# Reshaping a nanobody's interface with a DUF4920 protein

The target was a DUF4920 domain-containing protein from Flavobacteriales.

Target sequence: MRSFIALSAAVLLLASCAQTPAEEVVVYDYFGDSAAISTPVLTGSEVLKQLETSDSIWVTFQAPIQAVCQTKGCWMEVQLDSTTTALVRFKDYGFFVPMDASGEIATIGGAVKKQELSIEWLQEQARDANEPDSVVAAITKPEVRLTVMASGVALPQKEVVEGEAATEEAGHDHEGHDHE

Starting nanobody, numbered sequentially rather than by an antibody scheme: EVQLVESGGGLVQPGGSLRLSCAASGFTSSNAYMAWFRQAPGKEREGVSGIWTGSGSTYYADSVKGRFTISSDNAKNTVYLQMNSLRPEDTAVYYCARRLPGFGRINIESGMHYWGKGTLVTVSS

Co-folded model of the target and the binder:
């Protein structure tokens, strides 16, 4: 008998208000149009599978962020599977993500498309990013790129150890400031 | 402007250890995918290990998993490969490589944009 499960020790803590250990509610910050984030939420592998039969799809998916633009957060690169990443850009430059979001799991709603990139195009992008001539010259093969035009992104809120609401259910959102 | 300089190669007996370093110089190194490749005589260059320096995510070839550990020191723009339990088949020239971020790809191993000159590792009695 696995009495340990019956321990439901978590039940013991139900009465505690903010200190309940079960307050594992993940709070998200939303960027862009939160209505673009919907169900089902696909994995990166499921996105890739749909791209086998279409060059462009509209989906909501989750993927870890591997890199973020260090100028303004205006793009991010996310991992779809062990060998495949996608470049995420944001609709109309209407929102950006934090420059320190690498390592977080993003939920992204938007259009994903497959695109072949010529050597010349890749070299020009590297020049525009101020890479040295030696790096530009080393680009000698075309690539297939996956791109995402994101209409909305959700990221887990970082810091909070918990108690934000300690006070006023003031839990809130990020924008109201005063009643926190 | 980016230079990748490997060091730490040498001769070691089977079962021994070596630590390779790859010092990157040039601009803006955070948020890069950095990787180690190796090429034994007569063989094609193969990926060994990689790290996204921004997220800390790491990757290992099956042949080295459990024996090799990749890490980065972003303050020094340096990536390390700790190689333990070395075997004769690990003998190769080891290359450091860097992939530019922001170029989403189907296969990130084929997208290395800059390469070091390599450091020789010989595992032999």
């Amino acid at each position: 008998m696995r009495s340990f499960i019956a321990l439901s020790a978590a039940v013991l803590l139900l009465a505690s208000c903010a200190q309940t250990p079960a307050e594992e509610v993940v709070v998200y910050d939303y960027f862009g149009d939160s209505a673009a984030i919907s169900t089902p939420v696909l994995t990166g592998s499921e996105v890739l599978k749909q791209l086998e039969t279409s060059d462009s799809i509209w989906v909501t998916f989750q993927a870890p962020i591997q890199a973020v633009c260090q100028t303004k957060g205006c793009w991010m690169e996310v991992q779809l599977d062990s060998t495949t990443t996608a470049l995420v850009r944001f609709k109309d430059y209407g929102f950006f993500v934090p420059m320190d979001a690498s390592g977080e799991i993003a939920t992204i709603g938007g259009a994903v498309k497959k695109q072949e990139l010529s050597i010349e195009w890749l070299q020009e992008q590297a020049r525009d990013a101020n890479e040295p001539d030696s790096v530009v010259a080393a680009i000698t093969k075309p690539e297939v790129r996956l791109t995402v035009m994101a209409s909305g992104v959700a990221l887990p809120q970082k810091e909070v150890v918990e108690g934000e609401a300690a006070t006023e259910e003031a839990g809130h959102d990020h924008e109201g400031h005063d009643h926190e | 402007e980016v230079q990748l300089v490997e060091s730490g190669g040498g001769l070691v007996q089977p079962g021994g250890s070596l630590r390779l370093s790859c010092a990157a110089s040039g601009f803006t190194s955070s948020n890069a995918y950095m990787a180690w490749f190796r090429q034994a005589p007569g063989k094609e260059r193969e990926g060994v290990s990689g790290i996204w320096t921004g997220s800390g995510s790491t990757y290992y070839a099956d042949s080295v998993k459990g024996r090799f550990t990749i890490s980065s020191d972003n303050a020094k723009n340096t990536v390390y490969l700790q190689m333990n339990s070395l075997r004769p088949e690990d003998t190769a020239v080891y290359y450091c490589a860097r992939r530019l971020p922001g170029f989403g790809r189907i296969n990130i191993e084929s997208g290395m944009h800059y390469w070091g000159k390599g450091t020789l590792v010989t595992v032999s009695s």

Nothing here was measured: all structures and binding effects were computational predictions.

## CDR3 and its neighbours in CDR1

Round 1 made I106F in CDR3, where Ile106 lay against target Val144 and Leu146 and formed backbone hydrogen bonds with target Thr84 and Val144. The predicted consequence was stronger binding, and this variant became the current lead. Phe106 kept the Thr84 and Leu146 contacts but not those with Val144, while binder Gly104 and Arg105 engaged target Arg145. The larger ring may have reseated the loop along this strand.

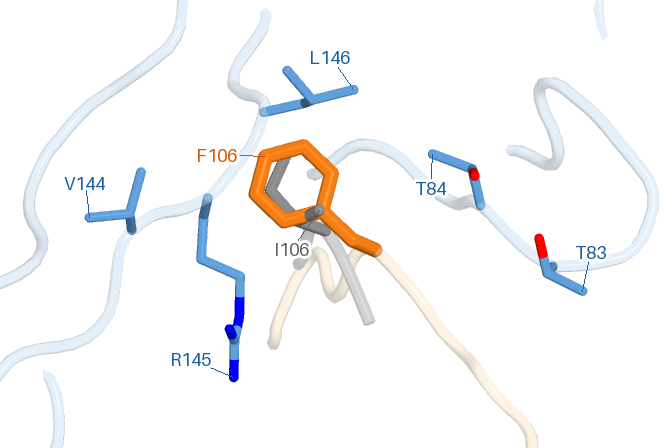
I106F near target Thr84, Val144, Arg145 and Leu146, with the old side chain gray, the new one orange and target residues blue. Here and below, any dashes link polar atoms that lie close in one sampled model; the text counts only contacts that most of the models share.

Round 2 combined P101E and Y114S in CDR3, where Pro101 touched target Trp75 and Tyr114 touched target Val135. The pair was likely a wash for predicted binding, so the lead stood. Glu101 still met Trp75, whereas Ser114 had no lasting partner. Apparently neither original side chain was indispensable, although opposing effects could have cancelled.

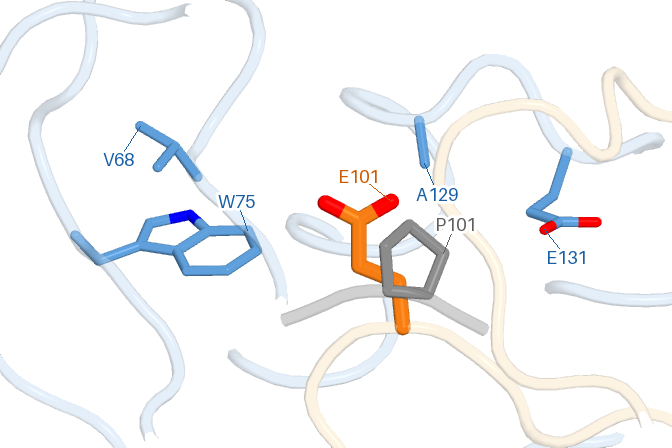
P101E beside target Val68, Trp75, Ala129 and Glu131.

Round 3 paired S29D in CDR1 with N107A in CDR3, whose original residues only grazed target Gln70 and Thr83, respectively. So altered, the binder was predicted to bind less readily, and both mutations were dropped. Asp29 settled against Gln70, Ala107 made no stable contact, and binder Arg105 lost its backbone pairing with target Thr85. That pairing had also disappeared harmlessly in round 2, so the contacts offered no clear explanation.

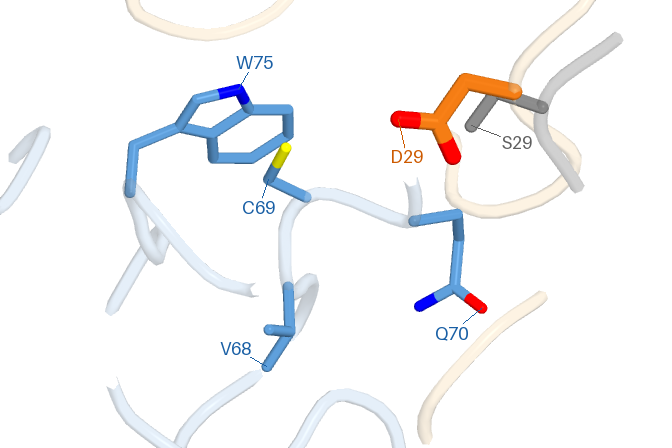
S29D near target Gln70 and Trp75, with the old binder laid onto the new pose.

Round 4 tried G104F at a CDR3 glycine whose backbone hydrogen-bonded to target Arg145. Bearing this mutation, the binder was expected to bind far less strongly, and the lead stayed. No reliable bound arrangement emerged. Glycine permits tight turns and close backbone approaches, either of which a phenyl ring could have obstructed.

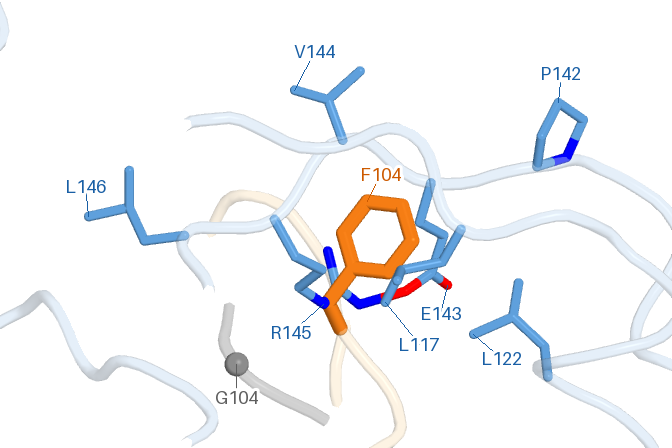
G104F laid onto the earlier design's pose, near target Leu122, Glu143 and Arg145.

## CDR2 and the middle of CDR3

Round 5 joined G26A in CDR1 to W52F in CDR2. Gly26 had no regular partner, while Trp52 rested on target Gln66, Ala67 and Glu77. The computed consequence was weakened binding, and neither mutation was kept. Ala26 just brushed target Pro132, and Phe52 retained only Gln66. The smaller ring probably covered this surface less well, though its effect was not isolated.

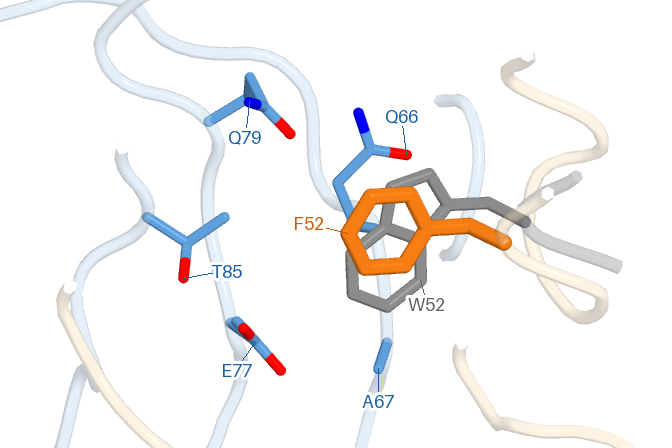
W52F beside target Gln66, Ala67, Glu77 and Gln79.

Round 6 introduced G102R in CDR3, where the glycine lightly touched target Trp75, Glu77, Leu87 and Trp121. G102R was likely a major setback for predicted binding and was discarded. The binder shifted, leaving Arg102 skimming target Gln70, Asp128 and Ala129 and taking binder Pro101 off Trp75. The original site seemed to lack room for a long side chain.

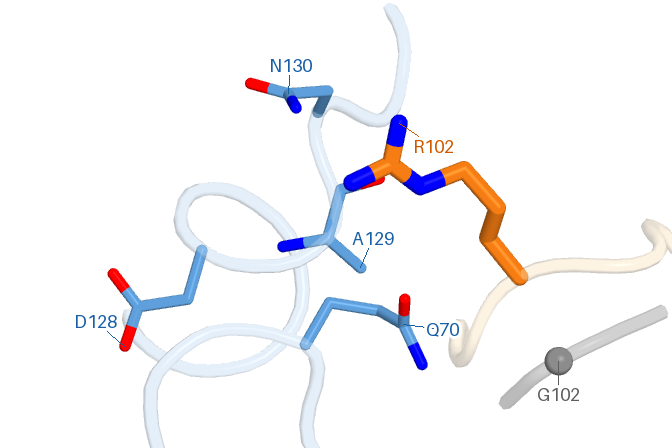
G102R near target Gln70, Asp128 and Ala129, with the old binder laid onto the new pose.

Round 7 made S55W in CDR2 and I108R in CDR3. Ser55 hydrogen-bonded to target Gln66 and touched target Ser102; Ile108 lay against target Thr83 and Thr85, pairing backbones with the former. With these mutations, the binder was predicted to bind much less readily, and the lead held. The complex could not be modelled convincingly. Either bulk at a small polar site or charge at a packing site could have been responsible.

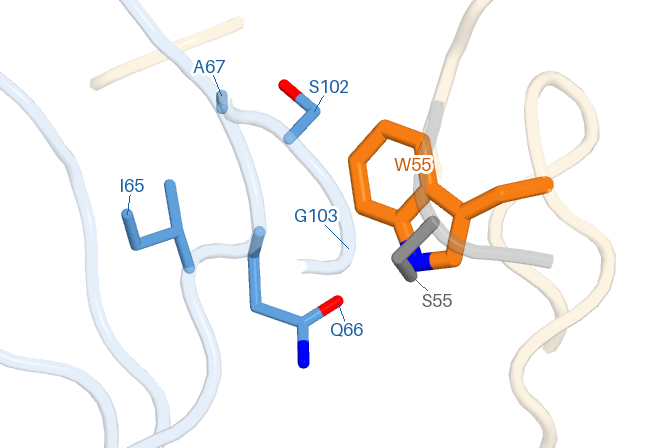
S55W near target Gln66, Ser102 and Gly103.

Round 8 tested G26F and G104L. Binder Gly26 lacked a stable contact, and Gly104 bonded through its backbone to target Arg145. Carrying both, the binder was expected to bind far more weakly and was set aside. It found no dependable placement. The echo of round 4 suggested that position 104 resisted bulk, although G26F may have contributed.

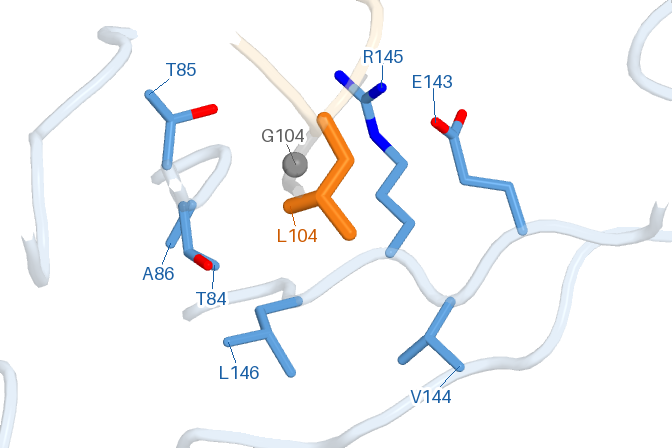
G104L near target Thr85, Glu143, Val144 and Arg145.

Round 9 shortened two binder side chains with S55G and L100V. Ser55 engaged target Gln66 and Ser102, and Leu100 in CDR3 leaned on target Glu131 and Val135. The modelled consequence was weaker binding, leaving the lead unchanged. Gly55 lost the hydrogen bond to Gln66, and Val100 held neither of leucine's partners. Both replacements were plausibly too short for their jobs.

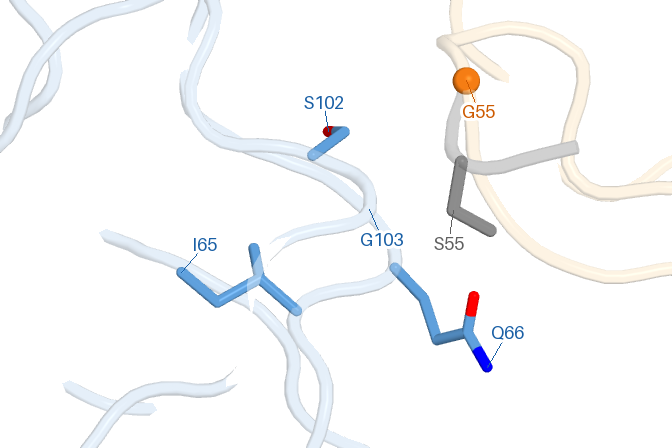
S55G beside target Ile65, Gln66, Ser102 and Gly103.

## CDR3 between the target's helices and strands

Round 10 combined L100I and R105G. Leu100 touched target Glu131 and Val135. Arg105 bonded through its backbone to target Thr85 and formed a salt bridge with target Glu143, while lying against the similarly charged target Arg145. The pair was likely an improvement in predicted binding and became the current lead.

Ile100 kept leucine's contacts and added target Ala126 and Ile139. Gly105 gave up the salt bridge but preserved the backbone bonds, and binder Gly102 and Phe103 gained contacts with the target helix around Gln125. Better hydrophobic fit, relief of charge repulsion, or both might explain the gain.

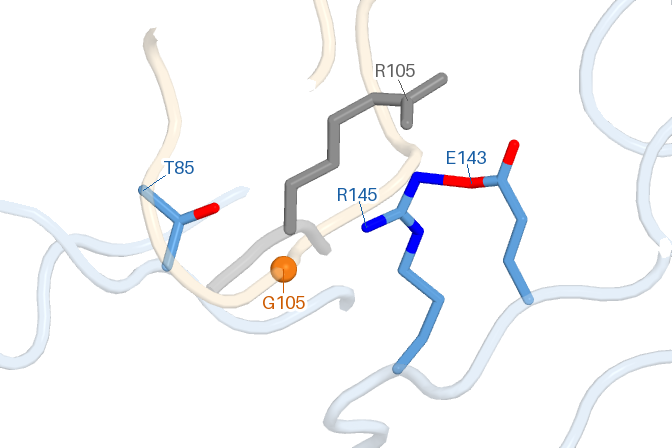
R105G beside target Thr85, Glu143 and Arg145.

Round 11 made R99Y and G102Y in CDR3. Arg99 formed a salt bridge with target Glu77, and the Gly102 backbone bonded to target Glu77 and Gln125. Given both tyrosines, the binder was predicted to bind far less readily, and neither was retained. The binder moved, with Tyr99 hydrogen-bonding to target Thr85 and Tyr102 meeting target Gln125, Ala126, Glu131 and Ile139. These new contacts apparently could not replace the polar grip on Glu77.

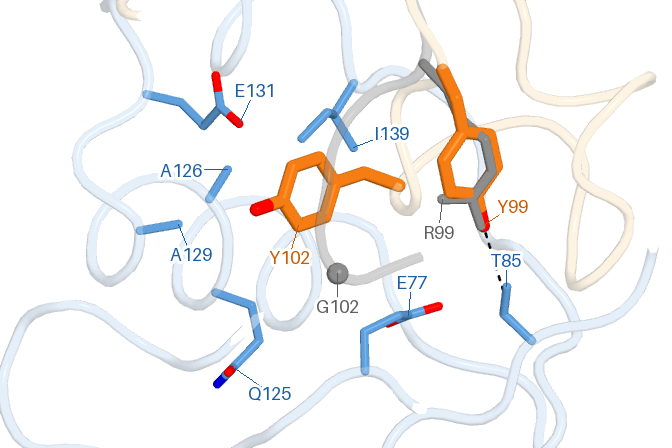
G102Y and R99Y near target Glu77, Thr85 and Gln125, with the old binder laid onto the new pose.

## The target surface around Gln66 and Thr85

Round 12 paired W52S with G105H. Binder Trp52 covered target Gln66, Glu77 and Thr85 and hydrogen-bonded to target Gln79, while binder Gly105 paired backbones with Thr85. Bearing these mutations, the binder was expected to bind much less strongly, so the lead remained. No trustworthy complex was obtained. Losing the broad indole ring was a plausible cause, consistent with round 5, but His105 could not be excluded.

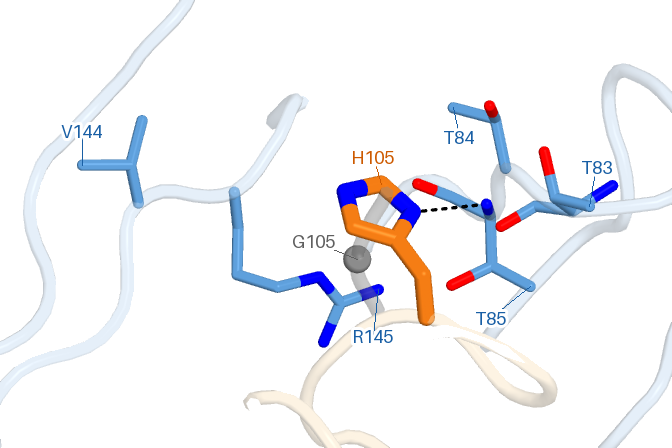
G105H near target Thr83, Thr85 and Arg145.

Round 13 tried S55Y alone, replacing the CDR2 serine that hydrogen-bonded to target Gln66 and nestled against it and target Ser102. S55Y was likely a large setback for computed binding and was rejected. Tyr55 kept only Ser102, and binder Asn31 lost its contacts with target Ala67, Val68 and Gln70. Tyrosine's hydroxyl probably sat too far out to stand in for serine's, and its bulk may have displaced CDR1.

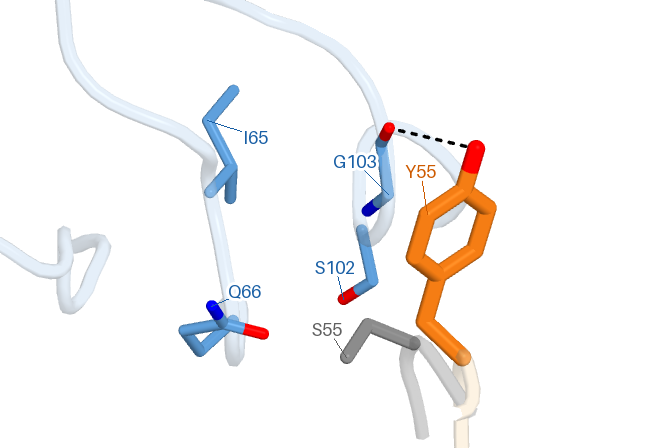
S55Y beside target Gln66, Ser102 and Gly103.

## Along the CDR3 loop

Round 14 introduced P101K, where the proline rested on target Trp75 and Ala129. The predicted consequence was greatly weakened binding, and proline stayed. The variant had no credible docked structure to inspect. Since glutamate had been tolerated in round 2, albeit in an earlier lead and alongside Y114S, lysine's length or charge seemed a likelier cause than lost proline rigidity.

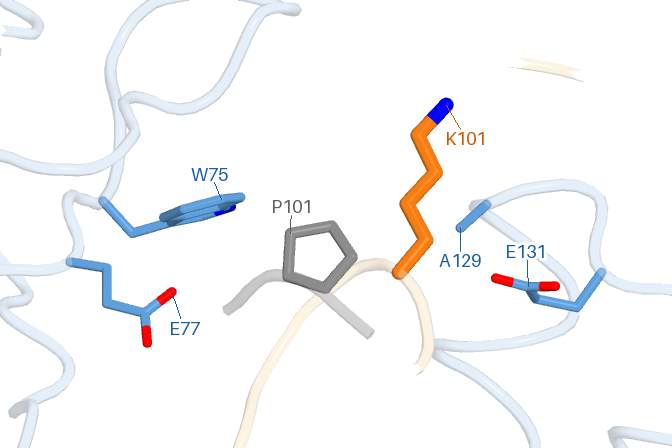
P101K near target Trp75, Glu77, Ala129 and Glu131.

Round 15 combined G102H and F103W. The Gly102 backbone bonded to target Glu77 and Gln125, and Phe103 lay among target Leu122, Gln125, Ala126 and Ile139. The pair was likely a severe setback for modelled binding and was dropped. His102 touched target Trp75 and Gln125 without glycine's hydrogen bonds, while Trp103 exchanged Gln125 and Ala126 for target Glu143. This again suggested a need for glycine at 102, leaving tryptophan's own effect unknown.

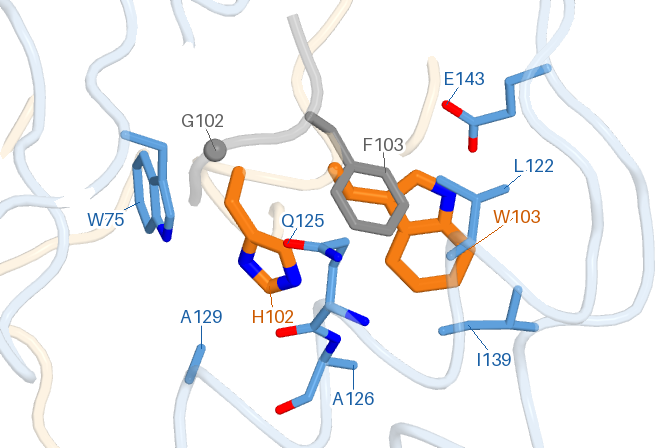
F103W and G102H among target Trp75, Leu122, Gln125 and Ile139.

Round 16 made R99S and F106I. Arg99 held the salt bridge to target Glu77, and Phe106 pressed against target Lys114 and Leu146. Thus changed, the binder was predicted to bind far less readily, and the lead stood. In a shifted complex, Ser99 had no consistent partner and Ile106 met target Thr83 instead. Two anchors had probably gone together, one charged and one aromatic.

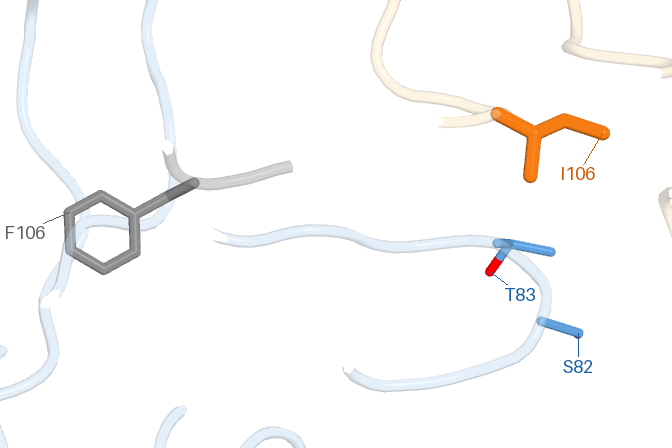
F106I near target Ser82 and Thr83, with the old binder laid onto the new pose.

Round 17 tested G105Y and H113N in CDR3. Gly105 made backbone hydrogen bonds with target Thr85, and His113 had no persistent contact. Bearing both mutations, the binder was predicted to bind more strongly and became the current lead. Tyr105 preserved those bonds and lay against target Arg145, while Asn113 stayed unengaged. Binder Phe106 regained its bond to target Thr84, although binder Ile100 left target Ala126 and binder Pro101 left target Trp75. Aromatic rings often pair well with arginine, making Tyr105 a plausible contributor, but neither mutation was tested alone.

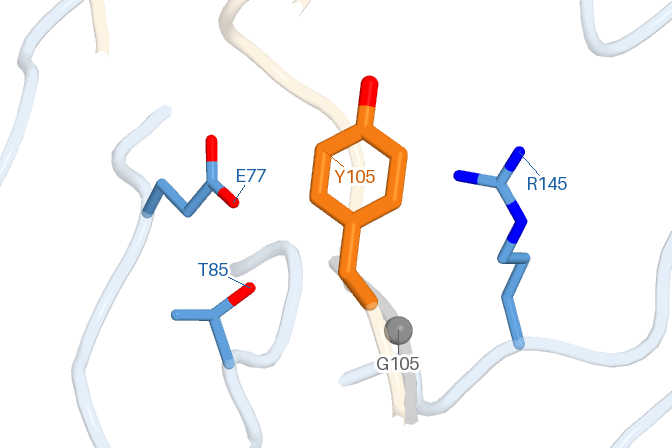
G105Y beside target Glu77, Thr85 and Arg145.

## The interface as a whole

The best design came from round 17 and carried L100I, R105Y, I106F and H113N relative to the start, over which it was a large predicted improvement.

Final sequence: EVQLVESGGGLVQPGGSLRLSCAASGFTSSNAYMAWFRQAPGKEREGVSGIWTGSGSTYYADSVKGRFTISSDNAKNTVYLQMNSLRPEDTAVYYCARRIPGFGYFNIESGMNYWGKGTLVTVSS

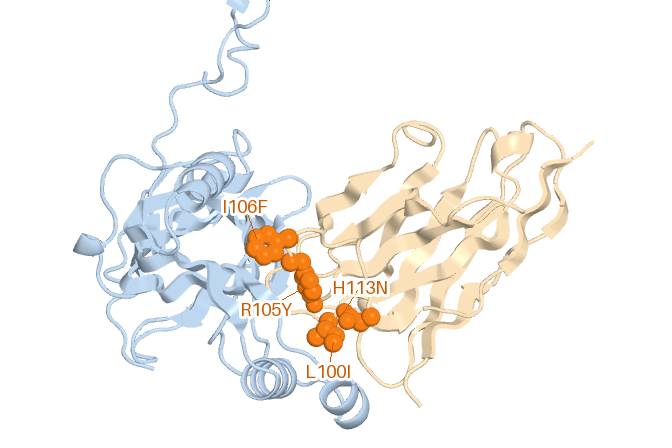
The whole final complex, with the target pale blue, the binder pale orange and side chains that differ from the start as orange spheres.

The predictions favored a binder whose CDR3 backbone could hydrogen-bond along target Thr83 to Thr85 and to target Glu77, Gln125 and Arg145, with glycines at binder positions 102 and 104. Around these, they favored hydrophobic or aromatic side chains: Ile100 against target Glu131 and Val135, Phe103 against the target helix at Leu122 to Ala126, Tyr105 on target Arg145, and Phe106 on target Leu146. Among the retained mutations, only I106F showed its benefit alone. In CDR2, the preference was for broad Trp52 and small, polar Ser55 around target Gln66. Binder Arg99 also seemed worth keeping, although it was only changed in pairs and its salt bridge was not among the final contacts.

The predictions argued against bulk at binder positions 55, 102 and 104 and lysine at 101. Less certainly, because the mutations came in pairs, they disfavored smaller residues at 52, 55 and 100 and arginine at 108. Aromatic rings appeared to suit this target where they added packing without crowding the binder's closest approaches.